Computed variants of a minibinder against FabZ

A histidine is the most distinctive residue of the site considered here. It sits in a loop of the target, 3-hydroxyacyl-[acyl-carrier-protein] dehydratase FabZ, an enzyme of bacterial fatty acid synthesis. No binding has been measured: the structures and the outcomes below are all computed.

Target sequence: MELNNIEIQKIIPHRYPFLLVDKMVEVELGKRGVGIKNVTANEPFFQGHFPGNPIMPGVLMTEALAQVAALICMGLEENKGKLGVFTGIDKCKFRRQVVPGDVLRLEIEMTALRRGIGKAEGKAYVGEELACSASLTFALINPNTDK

Starting binder sequence: SSESEEELIKYLPIATAVLIHVFELPDGSILMKVLVFKEKDGELSMLPAELFFFKNREEQEKLLKKIKEAFKKRIGNDPDPFLFVSYIYIEENQ

Predicted structure:
């Protein structure tokens, strides 16, 4: 299953400038998926990071991976209307810088998903080069019951 | 809680990066998620995520201002600190 950016916006509430996933090229709901982020010269996070030397913040690679994980889980009917909350990260390492002109391939494999708690392994590639690897934890919450 | 806020403020001076998601709910209440990261030797770690509930934007902005001020007073030696705030509006039919 594939998702264009408009279909992504129907699944998660993230919008410009924080919606990082441009499209999904593979989705197996609740199991795994592959997303794409084109890193361009016009990204708002390059303002100040760094003048004359645009480098994508590593933390935003982890956010992009978390958005892919949310798409894999929030596409399940039982999760419609919930809000994904990135709650933890482990073994997160950055292997190379990511710059304008790079295309990130964001690979997620779910390792646990049960009653609103998810765990996933994430890897971000530029071509064949690993840029980021991490273990992610997140919660699916109902925003109307958090009062 | 006030204890969660105090602990968060203590860690911000040594943080590498902070991601903040501000969710405005249909009834006008605000949920603010604060993710604090520290990088050491090429490995990123994260404190347990903090969730703060507010009745309105005015109260939420007071805490956000404190977070930004505490992060500006960093005493760590990280070469590339980063703070980013996003605003997300939750519609009733999402």
């Amino acid at each position: 299953m594939e998702l264009n950016n408009i279909e992504i916006q129907k699944i998660i509430p993230h919008r410009y400038p924080f919606l990082l996933v441009d499209k999904m090229v593979e989705v197996e709901l609740g199991k795994r998926g592959v997303g794409i982020k084109n890193v361009t010269a016009n990204e708002p996070f390059f303002q100040g990071h760094f003048p004359g030397n645009p480098i994508m913040p590593g933390v935003l690679m982890t956010e992009a991976l978390a958005q892919v994980a949310a798409l894999i889980c929030m596409g399940l009917e039982e999760n419609k209307g919930k809000l994904g909350v990135f709650t933890g990260i482990d073994k997160c390492k950055f292997r190379r810088q990511v710059v304008p002109g790079d295309v990130l391939r964001l690979e997620i494999e779910m390792t646990a998903l049960r009653r609103g708690i998810g765990k996933a392994e994430g890897k971000a590639y530029v071509g064949e080069e690993l840029a980021c690897s991490a273990s992610l934890t997140f919660a699916l919450i109902n925003p109307n019951t958090d009062k | 809680s006030s204890e969660s806020e105090e602990e968060l403020i203590k860690y911000l001076p040594i943080a590498t990066a902070v991601l903040i998601h501000v969710f405005e709910l249909p009834d006008g209440s605000i949920l603010m998620k604060v993710l604090v990261f520290k990088e050491k030797d090429g490995e990123l770690s994260m404190l347990p995520a903090e969730l703060f509930f507010f009745k309105n934007r005015e109260e939420q902005e007071k805490l956000l201002k404190k977070i930004k001020e505490a992060f500006k007073k960093r005493i760590g030696n990280d070469p590339d600190p980063f703070l980013f705030v996003s605003y997300i509006y939750i519609e009733e039919n999402q």

The histidine is His49 of the target. Around it lie the nonpolar residues Phe45, Pro57, Val59 and Leu60, with the acidic Glu63 on a nearby helix. A strand region running from Leu83 to Phe94 extends the surface, and a loop containing Pro143, Asp146 and Lys147 borders it. The starting binder meets this surface mainly with its strands. In its modelled complex, binder Phe82 reaches the pocket around His49, binder Leu44 pairs through its backbone with target Cys92, and binder Met46 covers target Thr87, Gly88 and Ile89. Each variant below is compared with the running best, which at first is this starting binder.

1. The first variant combines Phe23Trp, on strand 1 of the binder, with Leu44Phe, on strand 3. The pair is predicted to be unfavorable for binding the target, and the running best is unchanged. In the running best, Phe23 rests against target Leu83; Trp23 keeps that contact and adds target Pro13. Leu44 lies against target Cys92 and Phe94 and forms a backbone hydrogen bond with Cys92, and Phe44 preserves all of this. The listed contacts therefore do not explain the loss, and the variant cannot show which position causes it.

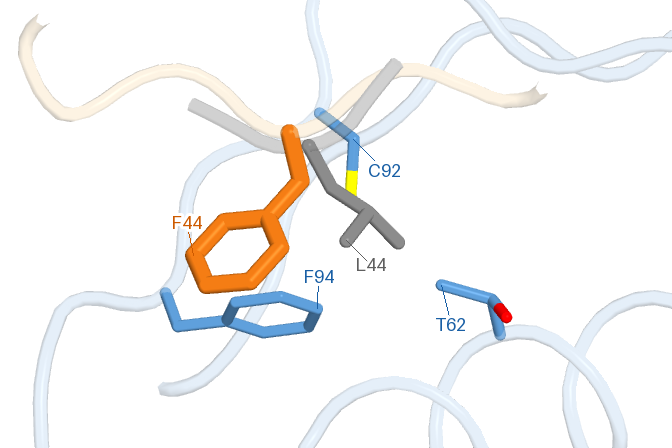
Close-up of Leu44Phe with target residues Thr62, Cys92 and Phe94; the old side chain is gray, the new one orange and the target blue. These views use one predicted model apiece and draw its polar contacts as dashes; the description keeps to bonds found in a majority of the models.

2. The second variant joins Leu44Lys, on strand 3, to Ile88Glu, on strand 5 of the binder. With both mutations in place, the binder is predicted to bind the target worse, so the running best stands. Lys44 retains the backbone hydrogen bond with target Cys92 and the contact with Phe94, but its side chain no longer touches Cys92. Ile88 lies against target Pro13 and His14; Glu88 gives up Pro13, keeps His14, and gains Arg15, including a hydrogen bond to its backbone. Both mutations put a charge where a nonpolar side chain had been, a likely cost that the new polar contact does not appear to repay. The two contributions remain unseparated.

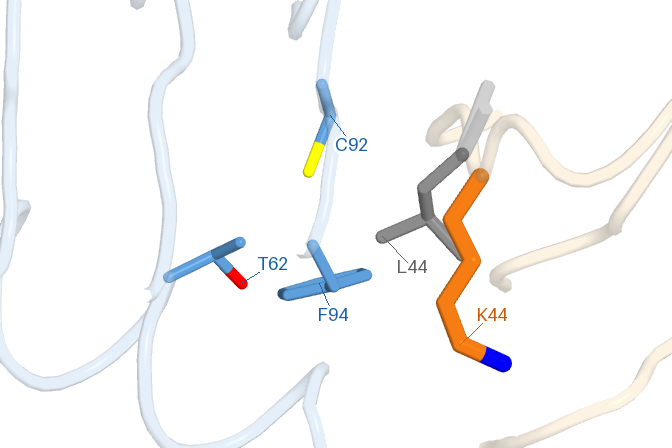
Close-up of Leu44Lys with target residues Thr62, Cys92 and Phe94.

3. The next variant carries Phe23Met, on strand 1, and Leu35Gln, on strand 2. After these mutations, the binder is expected to bind about as before, and the variant is not carried forward. Met23 loses the steady contact that Phe23 has with target Leu83. Leu35 rests against target Phe86, whereas Gln35 makes only glancing contact with Phe86 and Glu63. Elsewhere, binder Lys33 leaves target Val85, while binder Glu43 gains a salt bridge with target Lys93. That new pairing of opposite charges may offset the lost nonpolar contacts, though the variant does not test this.

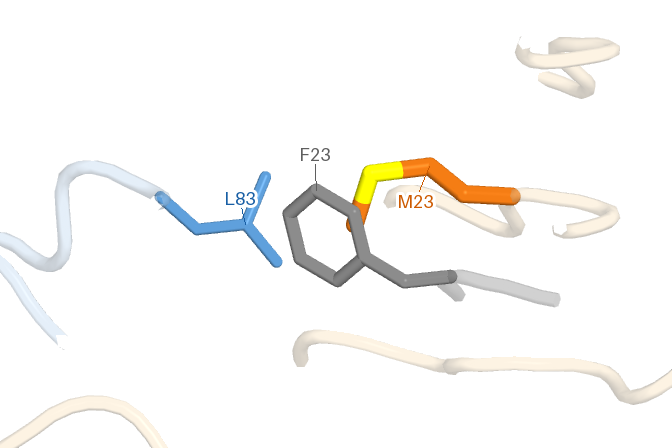
Close-up of Phe23Met with target residue Leu83.

4. Here Glu39Lys, on strand 2, accompanies Leu44Phe, on strand 3. With the pair in place, the binder is predicted to underperform the running best, which is kept. Glu39 lies against target Phe94, and Lys39 has no steady contact with the target. Phe44 again keeps Cys92, Phe94 and the backbone hydrogen bond, and this time also reaches target Val59. Binder Glu43 gains a salt bridge with target Lys93. Leu44Phe has now appeared in two variants with worse predictions, each time with a partner, so suspicion falls on it without proof. The lost contact at position 39 is another possible cause.

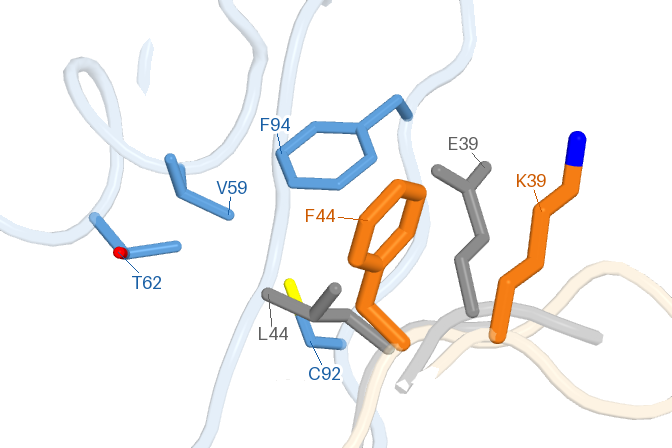
Close-up of Leu44Phe and Glu39Lys with target residues Val59, Thr62, Cys92 and Phe94.

5. This variant pairs Leu31Glu, on strand 2, with Met46Leu, on strand 3. The combination is predicted to be strongly unfavorable for binding the target, and the running best is retained. Before the change, Leu31 only grazes target Ile141, while Met46 covers target Thr87, Gly88 and Ile89. Afterwards the model gives no reliable placement of the binder, so there are no new contacts to interpret. Met46Leu exchanges one nonpolar side chain for another; Leu31Glu introduces a charge near nonpolar Ile141 and looks the more disruptive on chemical grounds. That is an inference, since neither mutation is tested alone.

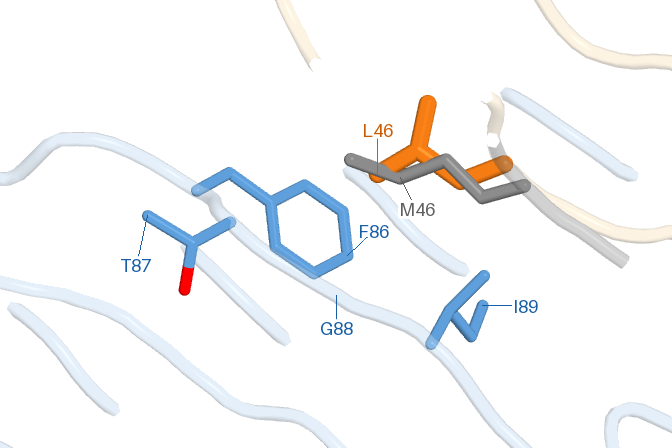
Close-up of Met46Leu with target residues Phe86, Thr87, Gly88 and Ile89.

6. The sixth variant contains Ala17Val, on strand 1, and Phe37Asn, on strand 2. With both in place, the binder is predicted to bind the target much worse, and the running best does not change. Ala17 and Phe37 both rest against target Val59 in the running best. Once they are replaced, the placement of the binder is again unreliable, and the contacts of the new side chains cannot be read. Phe37Asn puts a small polar group where a large aromatic one had met nonpolar Val59, which plausibly weakens the interface. The share due to Ala17Val is unknown.

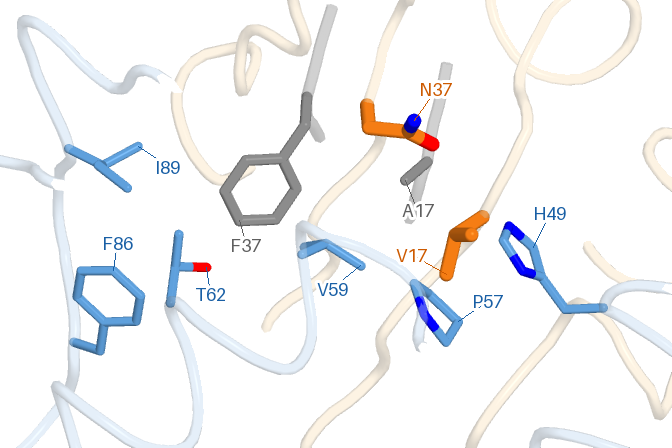
Close-up of Phe37Asn and Ala17Val with target residues His49, Pro57, Val59, Thr62, Phe86 and Ile89.

7. A single mutation, Phe53Arg on strand 4 of the binder, comes next. After it, the binder is predicted to bind tighter, and this variant becomes the running best. Phe53 has only slight contact with target Asp146. Arg53 forms hydrogen bonds to the backbone of target Pro143 and Asp146. The likely reason for the gain is that a long, polar side chain can bond to this loop in a way phenylalanine cannot. As nothing else is mutated, the predicted gain belongs to this position.

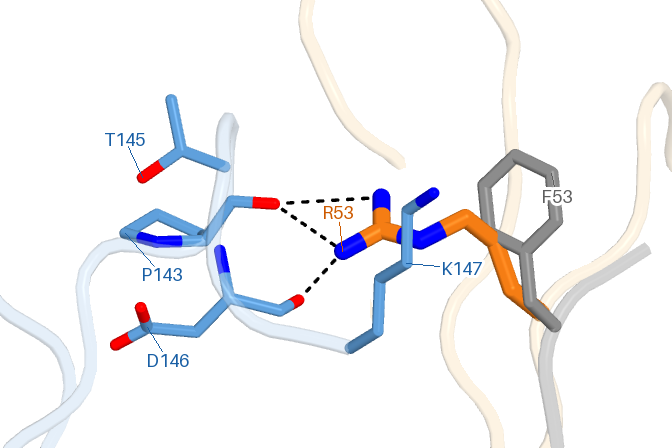
Close-up of Phe53Arg with target residues Pro143, Thr145, Asp146 and Lys147.

8. On that background, another variant adds Phe23Tyr, on strand 1, and Phe82Tyr, in the loop before strand 5. With these two mutations in place, the binder is predicted to outperform the running best and replaces it. Tyr23 stays against target Leu83, as Phe23 did. At position 82 the change is larger: Phe82 touches target Phe45, His49, Pro57, Val59 and Leu60, whereas Tyr82 lies against target Phe50, joined there by binder Pro81. Tyrosine keeps the aromatic ring and adds a hydroxyl group, which may suit a mixed polar and nonpolar surface. The contacts alone do not account for the gain, and it cannot be assigned to either position.

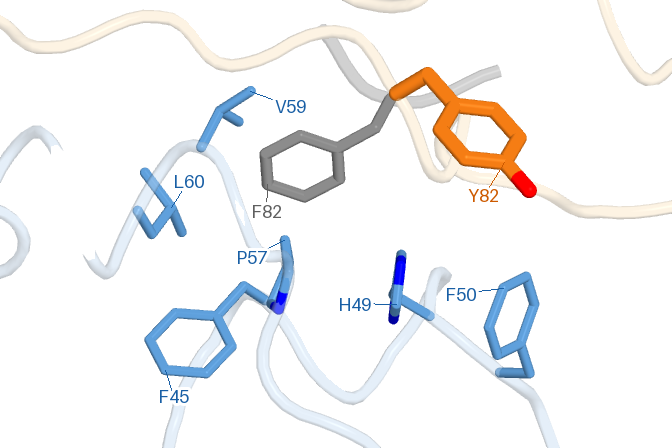
Close-up of Phe82Tyr with target residues Phe45, His49, Phe50, Pro57, Val59 and Leu60.

9. The following variant has Lys33Met, on strand 2, and Tyr87Val, on strand 5. The pair is predicted to have no clear effect on binding the target, and the running best is kept. Lys33 lies along target Val85 and Thr87; Met33 retains only Val85, although binder Ala49 now reaches Thr87. Position 87 of the binder has no steady target contact with either side chain. Elsewhere, binder Met46 loses target Phe86, and Arg53 loses its hydrogen bond to the backbone of target Pro143. Methionine can still make nonpolar contact with Val85, which may be why losing the lysine charge is tolerated.

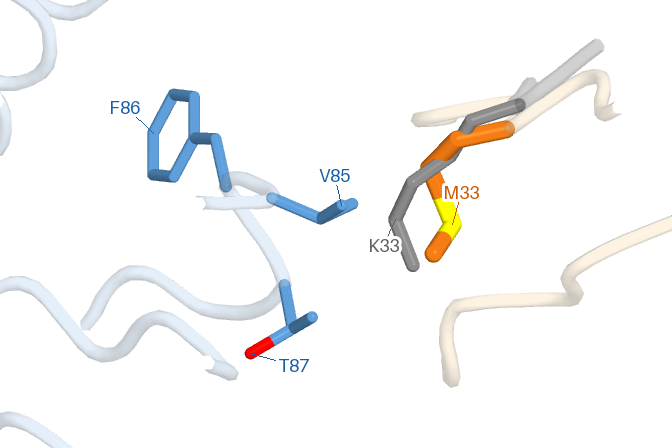
Close-up of Lys33Met with target residues Val85, Phe86 and Thr87.

10. Position 33 changes again in this variant, which combines Ala17Tyr, on strand 1, with Lys33Asn, on strand 2. With both mutations in place, the binder is predicted to bind the target better, and it becomes the new running best. Ala17 touches only target Val59; Tyr17 keeps that contact and adds a hydrogen bond to target His49. Asn33 gives up Thr87 but stays against Val85 and forms a hydrogen bond to the backbone of target Phe86. Binder His21 also gains target Glu63 and Phe86, and binder Glu43 is no longer close to the like-charged Asp90 of the target. The two new hydrogen bonds are a plausible source of the gain, whose division between the mutations is not known.

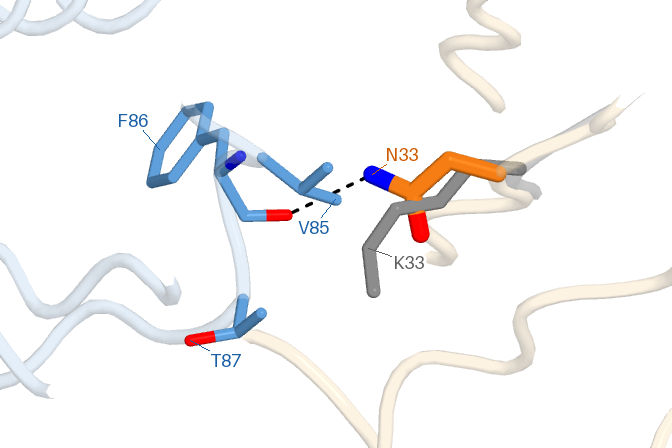
Close-up of Lys33Asn with target residues Val85, Phe86 and Thr87.

11. Glu91Pro, in the loop near the binder's C-terminal end, is tested alone. After this mutation, the binder is expected to bind about as before, and the running best remains. Neither Glu91 nor Pro91 has a steady contact with the target, which fits the absence of any clear predicted change.

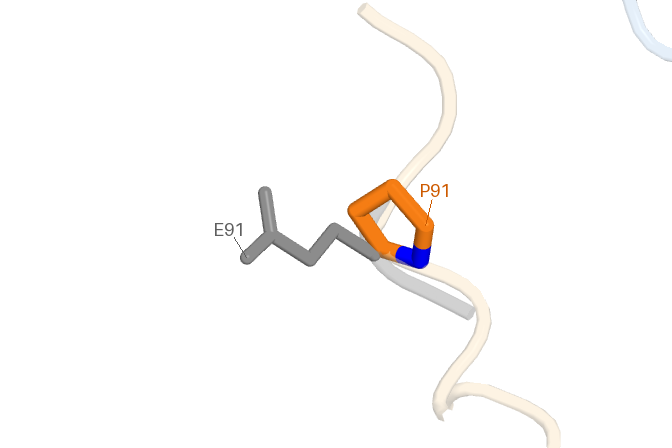
Close-up of Glu91Pro, with no target residue close enough to be drawn.

12. This variant brings together Phe84Met and Ser86Ala, both on strand 5. With them in place, the binder is predicted to match the running best, which is not replaced. Phe84 touches target Phe18, Pro57, Val59 and Leu60; Met84 keeps only Phe18 and Leu60. Ala86 stays against Phe18, as Ser86 did. Tyr17 loses its hydrogen bond to target His49, while binder Leu19 gains target Val59 and binder Tyr82 gains target Phe45. The nonpolar contacts gained elsewhere may compensate for those lost.

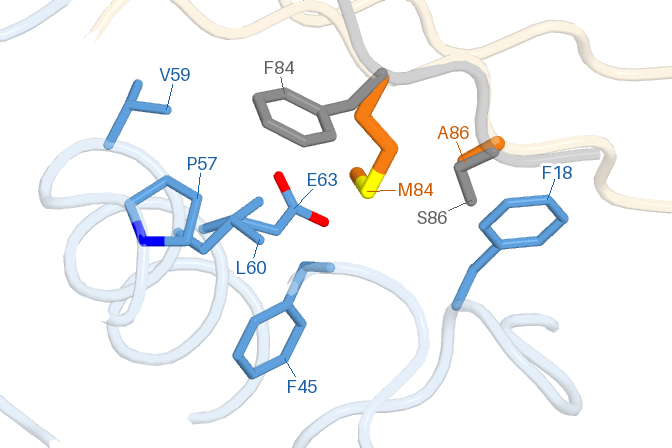
Close-up of Phe84Met and Ser86Ala with target residues Phe18, Phe45, Pro57, Val59, Leu60 and Glu63.

13. Ser86Ala is then examined by itself. It is predicted to have no clear effect on binding the target, and the running best stays. Serine and alanine both rest against target Phe18, so the serine hydroxyl appears to contribute little here. Tyr17 also gains contact with target Pro57.

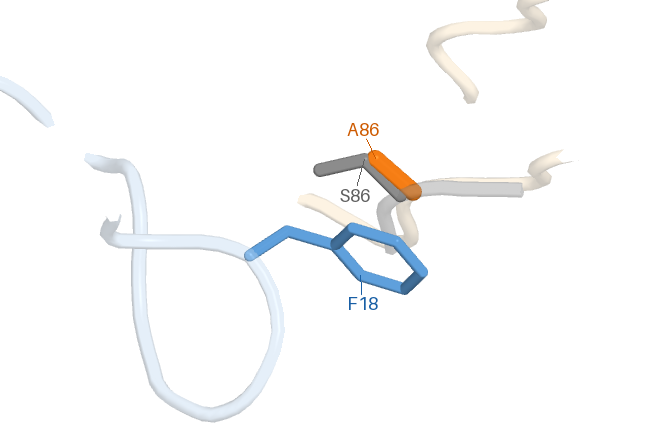
Close-up of Ser86Ala with target residue Phe18.

14. Another variant combines Leu35Arg, on strand 2, with Phe84Met, on strand 5. With the two in place, the binder is predicted to bind the target worse, and the running best is kept. Arg35 stays against target Phe86 and adds a salt bridge with target Glu63. Met84 again loses target Pro57 and Val59, Tyr17 loses its hydrogen bond to His49, and His21 loses Glu63. The salt bridge apparently does not make up for these losses. Phe84Met was tolerated beside Ser86Ala, so the result may depend on the combination.

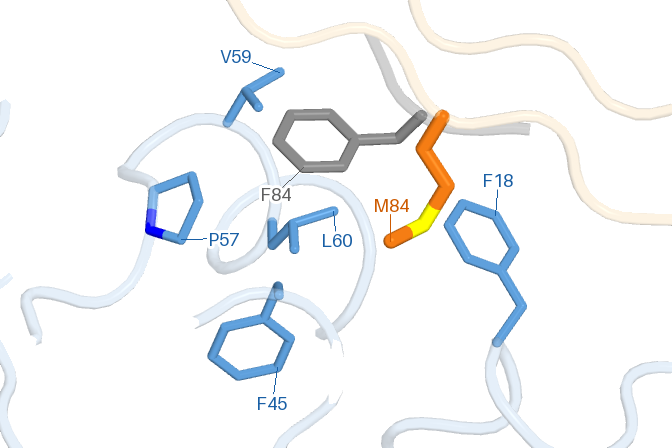
Close-up of Phe84Met with target residues Phe18, Phe45, Pro57, Val59 and Leu60.

15. Pro79Lys, in a loop, and Leu83Val, on strand 5, form a further pair. After both mutations, the binder is expected to bind about as before, and the running best is unchanged. None of the old or new side chains at these positions has a steady contact with the target. Small shifts occur elsewhere: Tyr17 gains target Pro57, Leu19 gains Phe86, Tyr82 gains His49, and Ala49 loses Thr87. The unchanged prediction is consistent with both positions lying outside the direct interface.

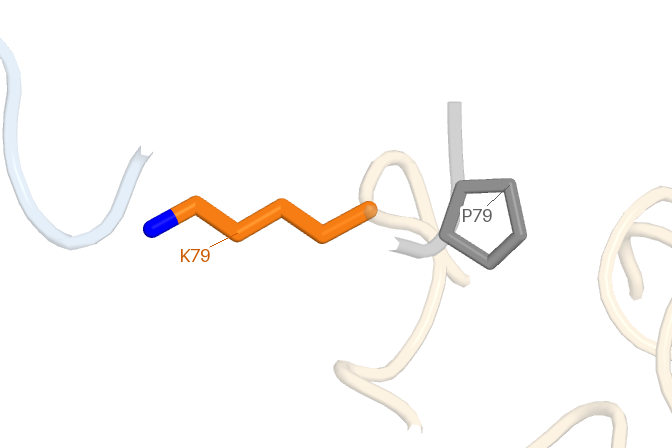
Close-up of Pro79Lys, with the old binder laid onto the new pose and no target residue close enough to be drawn.

16. Leu35Arg appears again, now together with Leu83Val. With this pair in place, the binder is predicted to match the running best, which is retained. Arg35 remains against target Phe86 and forms a hydrogen bond to its backbone, but Asn33 loses its own hydrogen bond to that same backbone. His21 also loses target Glu63 and Phe86. One polar contact seems to be exchanged for another, with no clear predicted benefit. Position 83 of the binder again has no steady target contact.

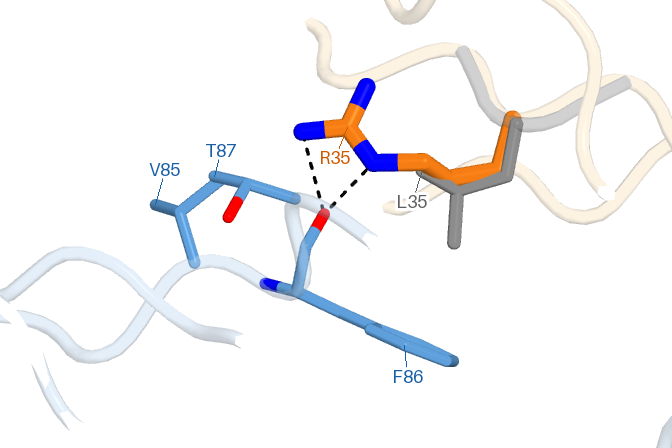
Close-up of Leu35Arg with target residues Val85, Phe86 and Thr87.

The overall best is therefore the variant from paragraph 10, which carries Ala17Tyr, Phe23Tyr, Lys33Asn, Phe53Arg and Phe82Tyr. It is predicted to bind far better than the starting binder.

Final binder sequence: SSESEEELIKYLPIATYVLIHVYELPDGSILMNVLVFKEKDGELSMLPAELFRFKNREEQEKLLKKIKEAFKKRIGNDPDPYLFVSYIYIEENQ

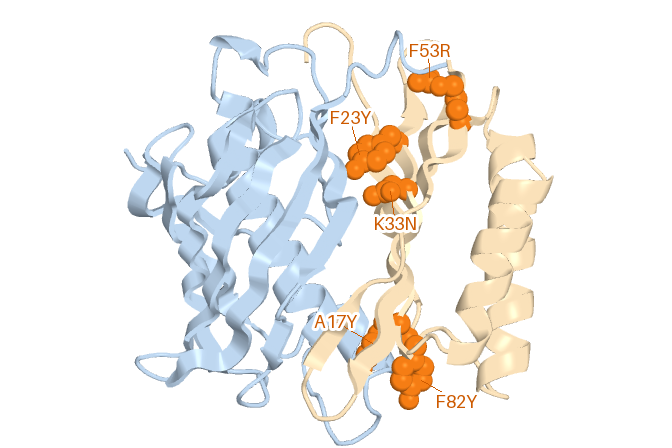
The whole final complex, with the target pale blue, the binder pale orange and the side chains that differ from the start shown as orange spheres.

What this target wants from a binder, as far as the predictions go, is a nonpolar center with well-placed polar groups around it. At the center, they favor keeping binder Phe37 against target Val59 and binder Leu44 against target Cys92 and Phe94. Asparagine at 37, and lysine or phenylalanine at 44, appear only in variants with worse predictions, though always with a partner mutation. Met46 on target Thr87, Gly88 and Ile89 is also best left alone, with the same doubt.

Near target His49, the predictions favor tyrosine at position 17, which can touch Val59 and form a hydrogen bond to the histidine, although its share of the gain is unproven. Tyrosine at 23 and 82 belongs to a favorable pair, but neither is tested separately. At position 33, asparagine accompanies a predicted gain and methionine does not, which suggests that a short polar side chain able to bond to the backbone of target Phe86 is useful. The clearest lesson is at position 53, where arginine alone improves the prediction, probably by bonding to the backbone of target Pro143 and Asp146.

Other positions are more permissive. Position 86 accepts serine or alanine, and position 91 accepts glutamate or proline. Leucine at 35 can be replaced without clear predicted loss in some combinations, but no replacement brings a gain. Phenylalanine at 84 is the safer choice over methionine, which is neutral in one pair and part of a worse prediction in another. The predictions advise against placing charge in nonpolar contacts, as at positions 44 and 88, and against counting a new salt bridge or hydrogen bond as a gain when other contacts are lost to obtain it.